# Minibinder designs against a bacterial Fido domain-containing protein

The target is a Fido domain-containing protein from bacteria.

Target sequence: MKRSPASNLGSVKYLTAQDILILHVRAIDETGGLHGVREVALLASAAERPKMRFGRKELYPGVFGKAAAYFDSVARHHVFVDGNKRTAVLAAARFLFLNGDELTAANGEVEKFALAVATGKIDMSKSARWFRRHTKKSKRGRPRVRPQAVSGRP

Starting binder sequence: MKKEEVLNAKSPKEVLKLFSHMLASKEYEEALEVYKELLKNKEIMKKFSKEEKKNLKAYVEVAKEAIKEIKKKEKENQ

Modelled complex:
Amino acid sequence: MKRSPASNLGSVKYLTAQDILILHVRAIDETGGLHGVREVALLASAAERPKMRFGRKELYPGVFGKAAAYFDSVARHHVFVDGNKRTAVLAAARFLFLNGDELTAANGEVEKFALAVATGKIDMSKSARWFRRHTKKSKRGRPRVRPQAVSGRP
Amino acid sequence: MKKEEVLNAKSPKEVLKLFSHMLASKEYEEALEVYKELLKNKEIMKKFSKEEKKNLKAYVEVAKEAIKEIKKKEKENQ
Repeated sequence: MKRSPASNLGSVKYLTAQDILILHVRAIDETGGLHGVREVALLASAAERPKMRFGRKELYPGVFGKAAAYFDSVARHHVFVDGNKRTAVLAAARFLFLNGDELTAANGEVEKFALAVATGKIDMSKSARWFRRHTKKSKRGRPRVRPQAVSGRP
Repeated sequence: MKKEEVLNAKSPKEVLKLFSHMLASKEYEEALEVYKELLKNKEIMKKFSKEEKKNLKAYVEVAKEAIKEIKKKEKENQ
């Protein structure tokens, strides 16, 4: 299913560095490993990357591109001492959820994808397509965030 | 209360976990106070590897940056 950036007229809801940190803490508490941020700049960069622009153009247009940017930043650049792949999944999934999409991939599919991203085998455009193919609208009828997504509008 | 938990911590792993939770709870000033007290505890600090000290300092920097942003926003609203 192909999605256009113009179909979501509301503002994008982004994660903060604090949000990503909370997801790391949850991942480690629930599944084990070591707590720790490697550098504050890496955490800050992960939060800002999906917002980046080159001139007037977004570097990562659309929610799936932005989800991929969160994922890549955490999984490939090792923001944390441990749990980077797990945290990357949670960050991308949380971002998608805030913006009306729900990650539907099974855990095995997610683990395989996370490894491929972390080892550099999948580029950003392939990551965005993967998220698009493994999400669905999270609403039972209407988006909670924006009511403007009404089909048939003149 | 977090100060007492850190002073009773038995390992660097436990200390880093406590800091993670303080930051996740936005207890930034408390984290800085606890760090100052932790540095006085030579016995626990001897147990930290070079990497673990670096990670602890990174958490301290997260707290410092968060406090700076809070104060900046408060000043802009005055």

None of these binders has been made or tested; all structures and binding effects are predictions.

## 1. S20→N/N55→E/Y59→R

Problem: Is any binding penalty predicted from S20→N/N55→E/Y59→R in the starting binder?

Solution: Yes, a large one, and no reliable complex emerges. Originally, binder S20 hydrogen-bonds to target H35, binder N55 rests on target V81, and binder Y59 lies against target G36 and V37 while hydrogen-bonding to the G36 backbone. Charged side chains may suit these nonpolar contacts poorly, but no single swap can be blamed. The starting binder stays.

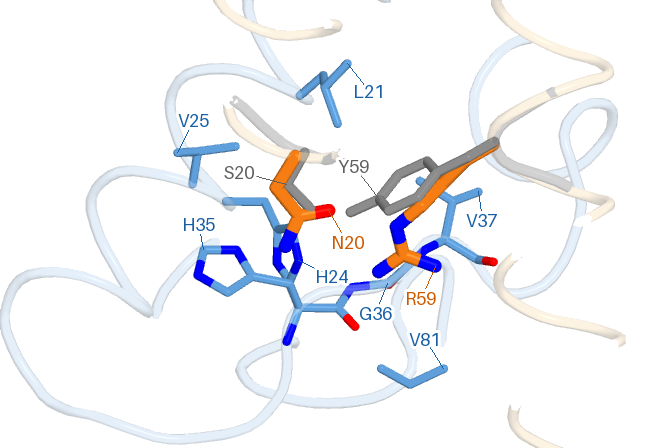
Binder Y59→R and S20→N, overlaid on the earlier pose near target H35, G36 and V37, with old side chains gray, new ones orange and target residues blue. Each close-up shows one of several predicted models, with close polar atoms joined by dashes; the description keeps to bonds found in a majority of the models.

## 2. A24→T/K26→G/N55→A/K75→G

Problem: Would A24→T/K26→G/N55→A/K75→G likely compromise the binder's hold on the target?

Solution: Yes, the predicted hold weakens. Binder T24 keeps the backbone hydrogen bond to target Q18 and extends its contact from V25 to L21 and I22. However, binder G26 only grazes target Q18, binder A55 only grazes target V81, and binder S20 loses its hydrogen bond to target H35. Binder position 75 has no lasting target contact either way. The losses may outweigh the gains, and the swaps are dropped.

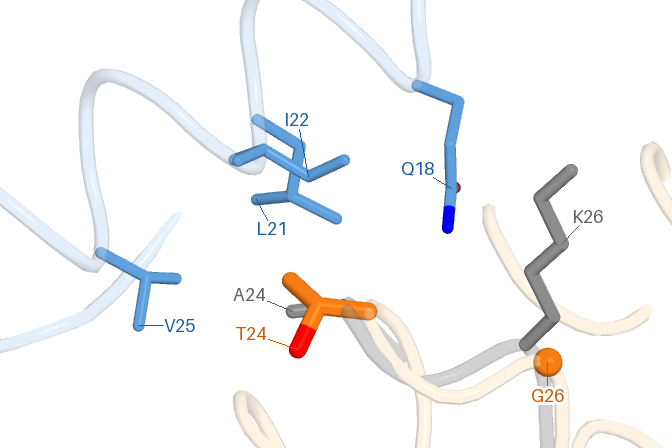
Binder A24→T and K26→G beside target Q18, L21, I22 and V25.

## 3. K13→E/K17→G/S20→N/L23→F

Problem: Would the K13→E/K17→G/S20→N/L23→F variant be a stronger or a weaker candidate?

Solution: Much weaker, the prediction says, with no dependable placement on the target. All these swaps fall in binder helix 2, where K13 touches target L34, K17 and S20 touch target H35, and L23 touches target L21. Changing charge and shape along this face may spoil its fit. The starting binder remains ahead.

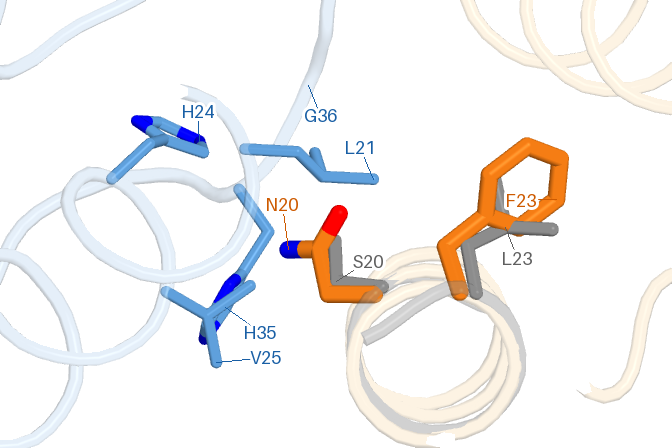
Binder S20→N and L23→F, overlaid on the earlier pose near target L21, V25 and H35.

## 4. V62→I

Problem: What verdict would you give V62→I for binding the target?

Solution: Favourable; predicted binding goes up. In binder helix 5, valine touches target V40, while isoleucine reaches both V37 and V40. Its extra carbon probably fills this hydrophobic patch better, even though binder N55 loses contact with target V81. This becomes the best design so far.

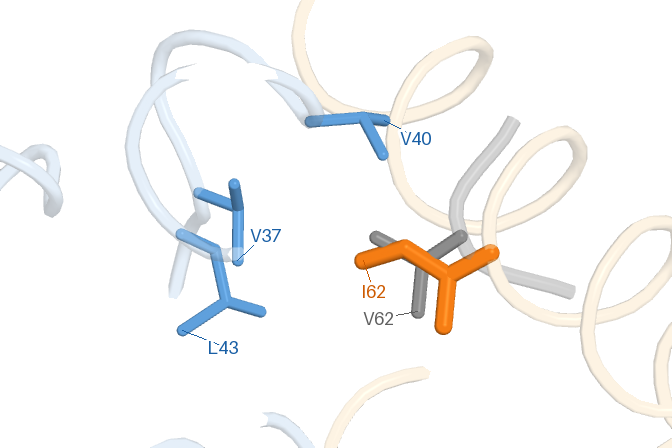
Binder V62→I beside target V37, V40 and L43.

## 5. K2→Y/S20→G/S25→N/K26→F

Problem: Is any binding penalty predicted from K2→Y/S20→G/S25→N/K26→F?

Solution: None; the prediction is a bonus. Binder G20 gives up serine's hydrogen bond to target H35 and just brushes V25. Binder F26 replaces lysine against target Q18, while binder positions 2 and 25 still make no lasting target contact. Elsewhere, binder N55 regains target V81 and binder A58 meets target V37. Glycine may let the helix settle more comfortably, but the credit belongs to the group. All four swaps carry forward.

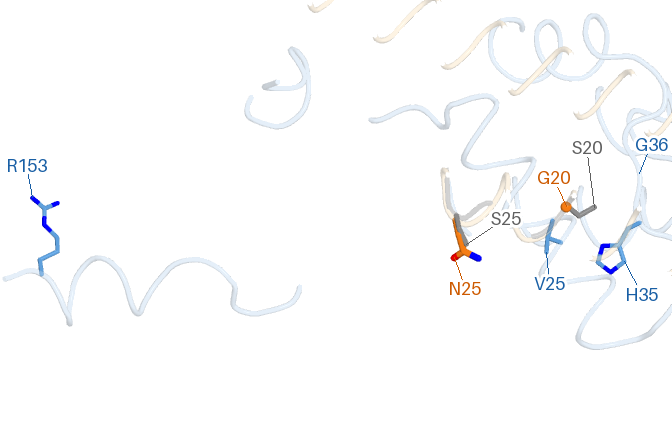
Binder S20→G and S25→N with target V25, H35, G36 and R153.

## 6. K17→Y/G20→A/L23→R/E61→A

Problem: Would K17→Y/G20→A/L23→R/E61→A likely compromise the binder's hold?

Solution: Yes, severely by prediction, and no convincing complex forms. The swaps alter binder K17 against target H35, binder L23 against target L21 and binder E61 against target V40, and add a methyl group at binder position 20. Arginine may be a poor partner for the hydrophobic L21, though its effect cannot be separated from the rest. Design 5 stays.

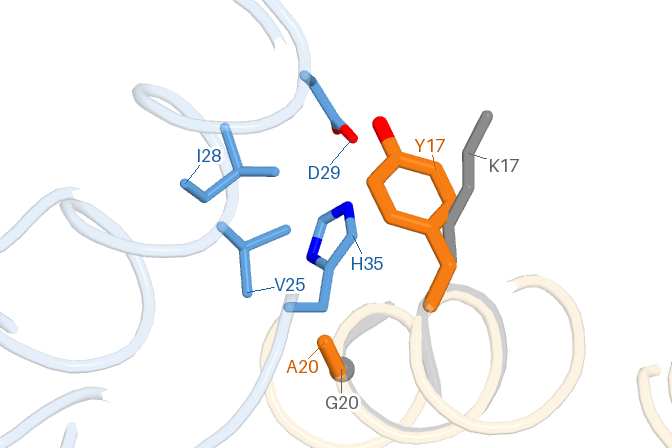
Binder K17→Y and G20→A, overlaid on the earlier pose near target V25, D29 and H35.

## 7. K17→E/H21→M/E61→Y

Problem: Would the K17→E/H21→M/E61→Y variant be a stronger or a weaker candidate?

Solution: Far weaker, it is predicted, with its position on the target unresolved. Binder H21 hydrogen-bonds to target D29, a role methionine cannot fill. Binder E17 would bring negative charge to the same neighbourhood, and binder Y61 would add bulk at target V40. Any of these could contribute, and none is kept.

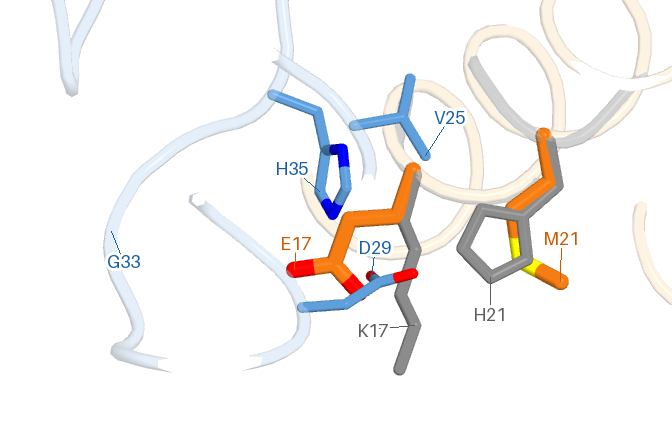
Binder H21→M and K17→E, overlaid on the earlier pose near target D29 and H35.

## 8. L23→T/K54→R/E61→I/N77→I

Problem: What verdict would you give L23→T/K54→R/E61→I/N77→I?

Solution: Very unfavourable; predicted binding falls sharply. Binder R54 gains a salt bridge with target E39 and a hydrogen bond to the R38 backbone. Binder T23 and I61 keep their predecessors' partners, and binder I77 loses a faint contact with target M1. Yet binder Y59 and I62 both lose target V37, and binder N55 loses target V81. The new polar contacts apparently cannot offset the lost packing, so design 5 stays.

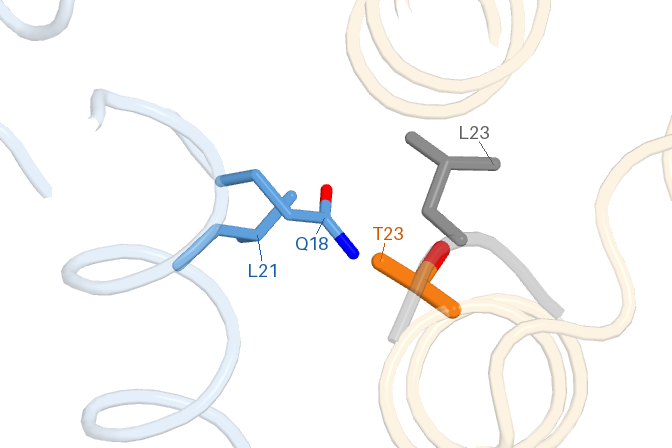
Binder L23→T beside target Q18 and L21.

## 9. F26→Y

Problem: Is any binding penalty predicted from F26→Y?

Solution: None, and no real bonus either. In this binder loop, tyrosine lies against target Q18 as phenylalanine does, and also reaches I22. Either ring seems adequate, with the hydroxyl adding little. F26 is retained.

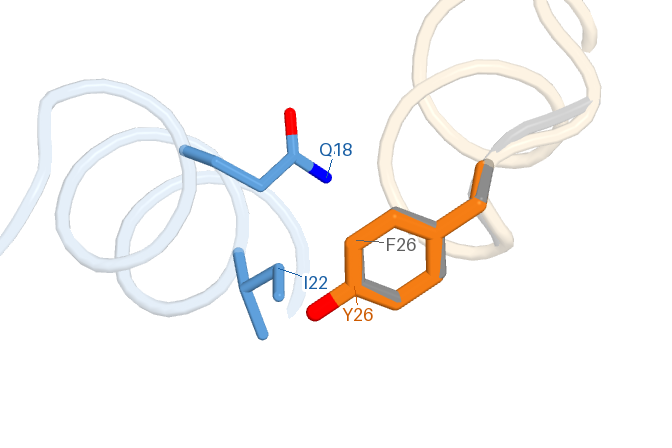
Binder F26→Y beside target Q18 and I22.

## 10. K17→T

Problem: Would K17→T likely compromise the binder's hold?

Solution: Yes, the predicted hold weakens greatly. Both residues touch target H35, so the contacts alone do not explain it. Lysine's length and positive charge may suit the area around the acidic target D29, and threonine is also less comfortable in a helix. Binder K17 stays.

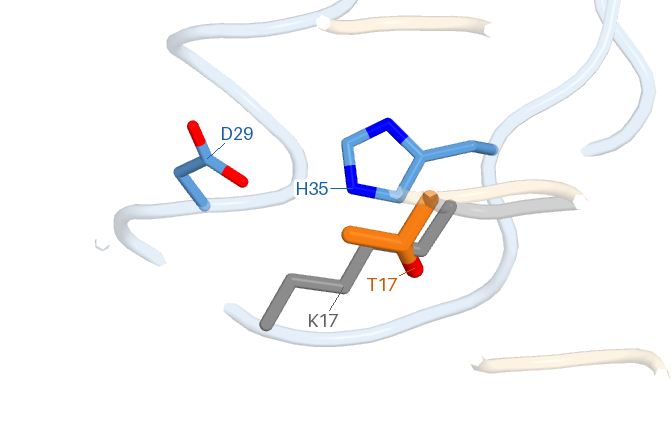
Binder K17→T beside target D29 and H35.

## 11. L32→A/N55→A/A58→N

Problem: Would the L32→A/N55→A/A58→N variant be a stronger or a weaker candidate?

Solution: Stronger, according to the prediction. Binder N55 had been hydrogen-bonding to the target's V37 backbone, whereas A55 only skims that loop. Binder N58, which as alanine simply touched V37, now hydrogen-bonds to the target backbone at V37 and R38 and packs against V37 and V40.

Binder position 32 makes no lasting target contact, but binder L16 gains target L34 and H35, and binder I62 gains target L21. The amide may be better placed at 58 than at 55, although no swap is tested alone. This becomes the best design so far.

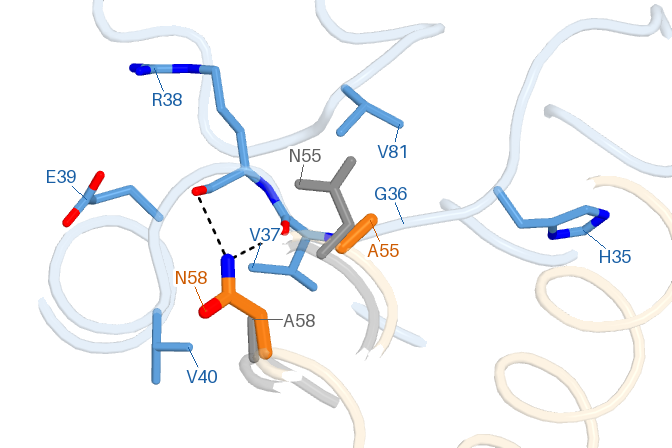
Binder A58→N and N55→A with target V37, R38, V40 and V81.

## 12. E61→Q

Problem: What verdict would you give E61→Q?

Solution: Neutral; predicted binding is essentially flat. Glutamate and glutamine in binder helix 5 both rest on target V40. Their similar shapes suggest that this contact does not depend on charge. E61 is retained.

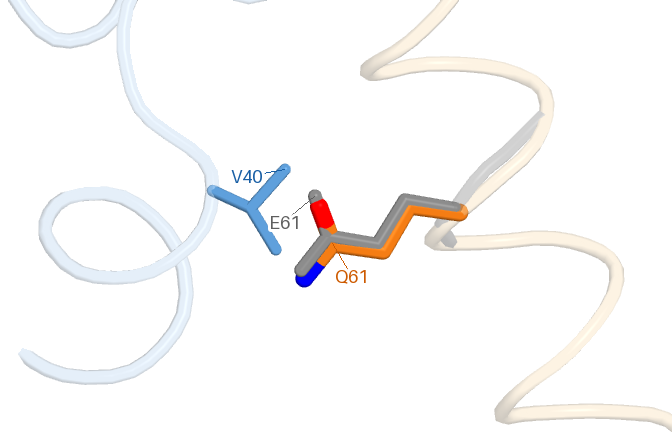
Binder E61→Q beside target V40.

## 13. K17→Y/A24→S/N58→W

Problem: Is any binding penalty predicted from K17→Y/A24→S/N58→W?

Solution: Yes, a heavy one, with no trustworthy bound arrangement. Binder K17 is lost again, and binder S24 would place a hydroxyl against the hydrophobic target V25. Tryptophan at binder position 58 is probably too bulky to reproduce asparagine's hydrogen bonds to the target backbone. The individual costs are unknown, and design 11 stays.

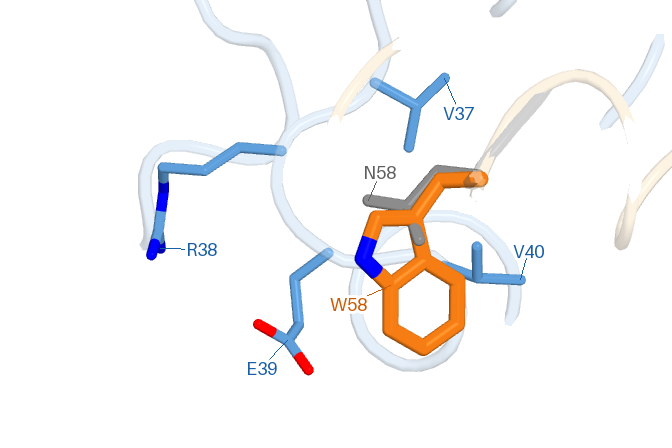
Binder N58→W, overlaid on the earlier pose near target V37, R38, E39 and V40.

## 14. N58→E

Problem: Would N58→E likely compromise the binder's hold?

Solution: Yes, the predicted loss is large. Binder E58 touches target V37, E39 and V40 and hydrogen-bonds to the V40 backbone, but the bonds to V37 and R38 disappear. Target L21 also trades binder I62 for Y59. Glutamate cannot donate hydrogen bonds as asparagine does, and its charge probably sits badly beside target E39. N58 stays.

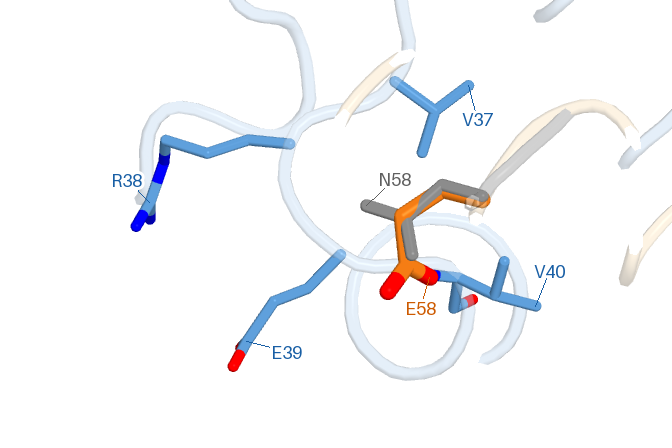
Binder N58→E beside target V37, R38, E39 and V40.

## 15. K17→E

Problem: Would the K17→E variant be a stronger or a weaker candidate?

Solution: Much weaker, by prediction. Binder E17 still touches target H35 but puts a negative charge close to target D29, and binder N58 loses its packing against target V37. Repulsion is a likely contributor. Since neutral threonine also fares badly, losing lysine itself probably matters too. The swap is dropped.

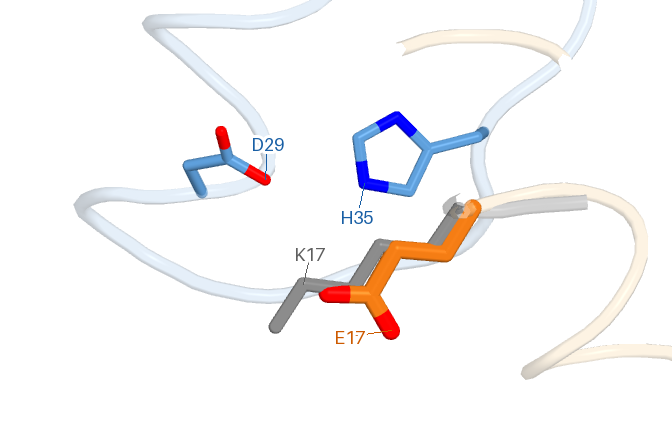
Binder K17→E beside target D29 and H35.

## 16. Y2→K/G20→E/A24→E/Q78→E

Problem: What verdict would you give Y2→K/G20→E/A24→E/Q78→E?

Solution: Strongly unfavourable for predicted binding, with no credible docking position. Binder Y2 and Q78 have no lasting target contacts, whereas binder G20 and A24 face target V25, with G20 also brushing L21. Large, charged side chains on this hydrophobic surface are the likelier problem. Design 11 stays.

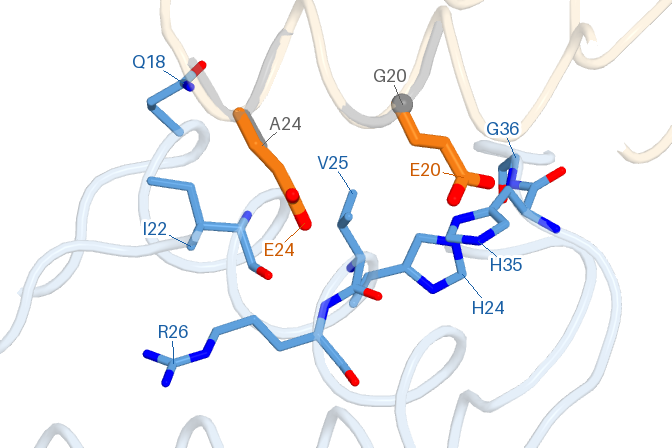
Binder A24→E and G20→E, overlaid on the earlier pose near target Q18, V25 and H35.

## 17. G20→M

Problem: Is any binding penalty predicted from G20→M?

Solution: Yes, a large one; this swap alone leaves no reliable complex. Binder G20 only brushes target L21 and V25, which might suggest a gap for a hydrophobic side chain. The result points instead to a tight space, consistent with the poor showing of variants carrying asparagine or glutamate here. G20 stays.

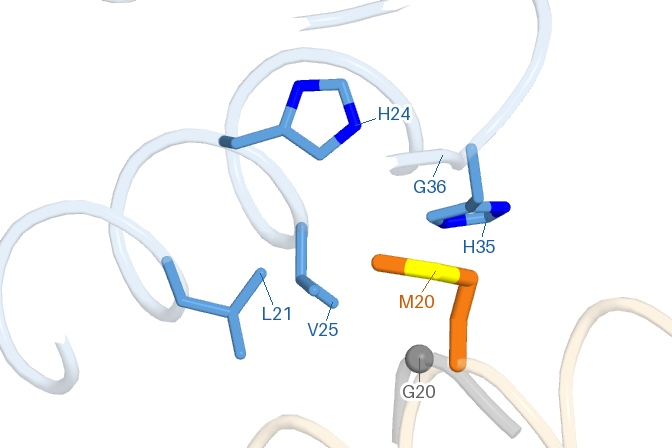
Binder G20→M, overlaid on the earlier pose near target L21, H24, V25 and H35.

## The overall best design

Design 11 is the best overall, with a confidently modelled interface and far better predicted binding than the start. It carries K2→Y/S20→G/S25→N/K26→F/L32→A/N55→A/A58→N/V62→I.

Final binder sequence: MYKEEVLNAKSPKEVLKLFGHMLANFEYEEAAEVYKELLKNKEIMKKFSKEEKKALKNYVEIAKEAIKEIKKKEKENQ

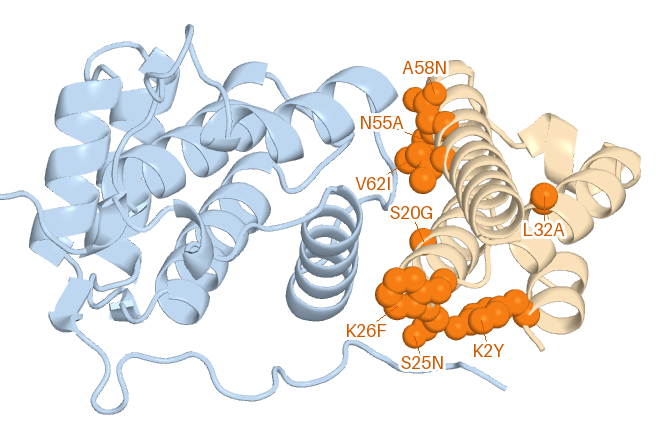
The whole final complex, with the target pale blue, the binder pale orange and side chains that differ from the start as orange spheres.

## What this target wants from a binder

On binder helix 2, the predictions favour lysine at 17 against target H35, and histidine at 21 hydrogen-bonding to target D29. They favour very small residues facing target V25: glycine at 20, where the starting serine is also tolerated, and alanine at 24. Binder K13 and L16 cover target L34, and binder L23 covers target L21. Target Q18 takes hydrogen bonds from binder Y28 and the L23 backbone, and accepts either phenylalanine or tyrosine at binder position 26.

On binder helix 5, the predictions favour asparagine at 58 and tyrosine at 59 for hydrogen bonds to the target's G36–R38 backbone. They also favour isoleucine at 62 against target L21, V37 and V40. Glutamate and glutamine serve about equally at binder position 61.

The predictions argue against replacing binder K17, adding bulk at binder position 20, placing acidic side chains near target D29 or E39, and giving up packing on target V37 for a salt bridge. The clearest evidence comes from the single swaps at binder positions 17, 20, 26, 58, 61 and 62; the other preferences rest on modelled contacts and grouped swaps.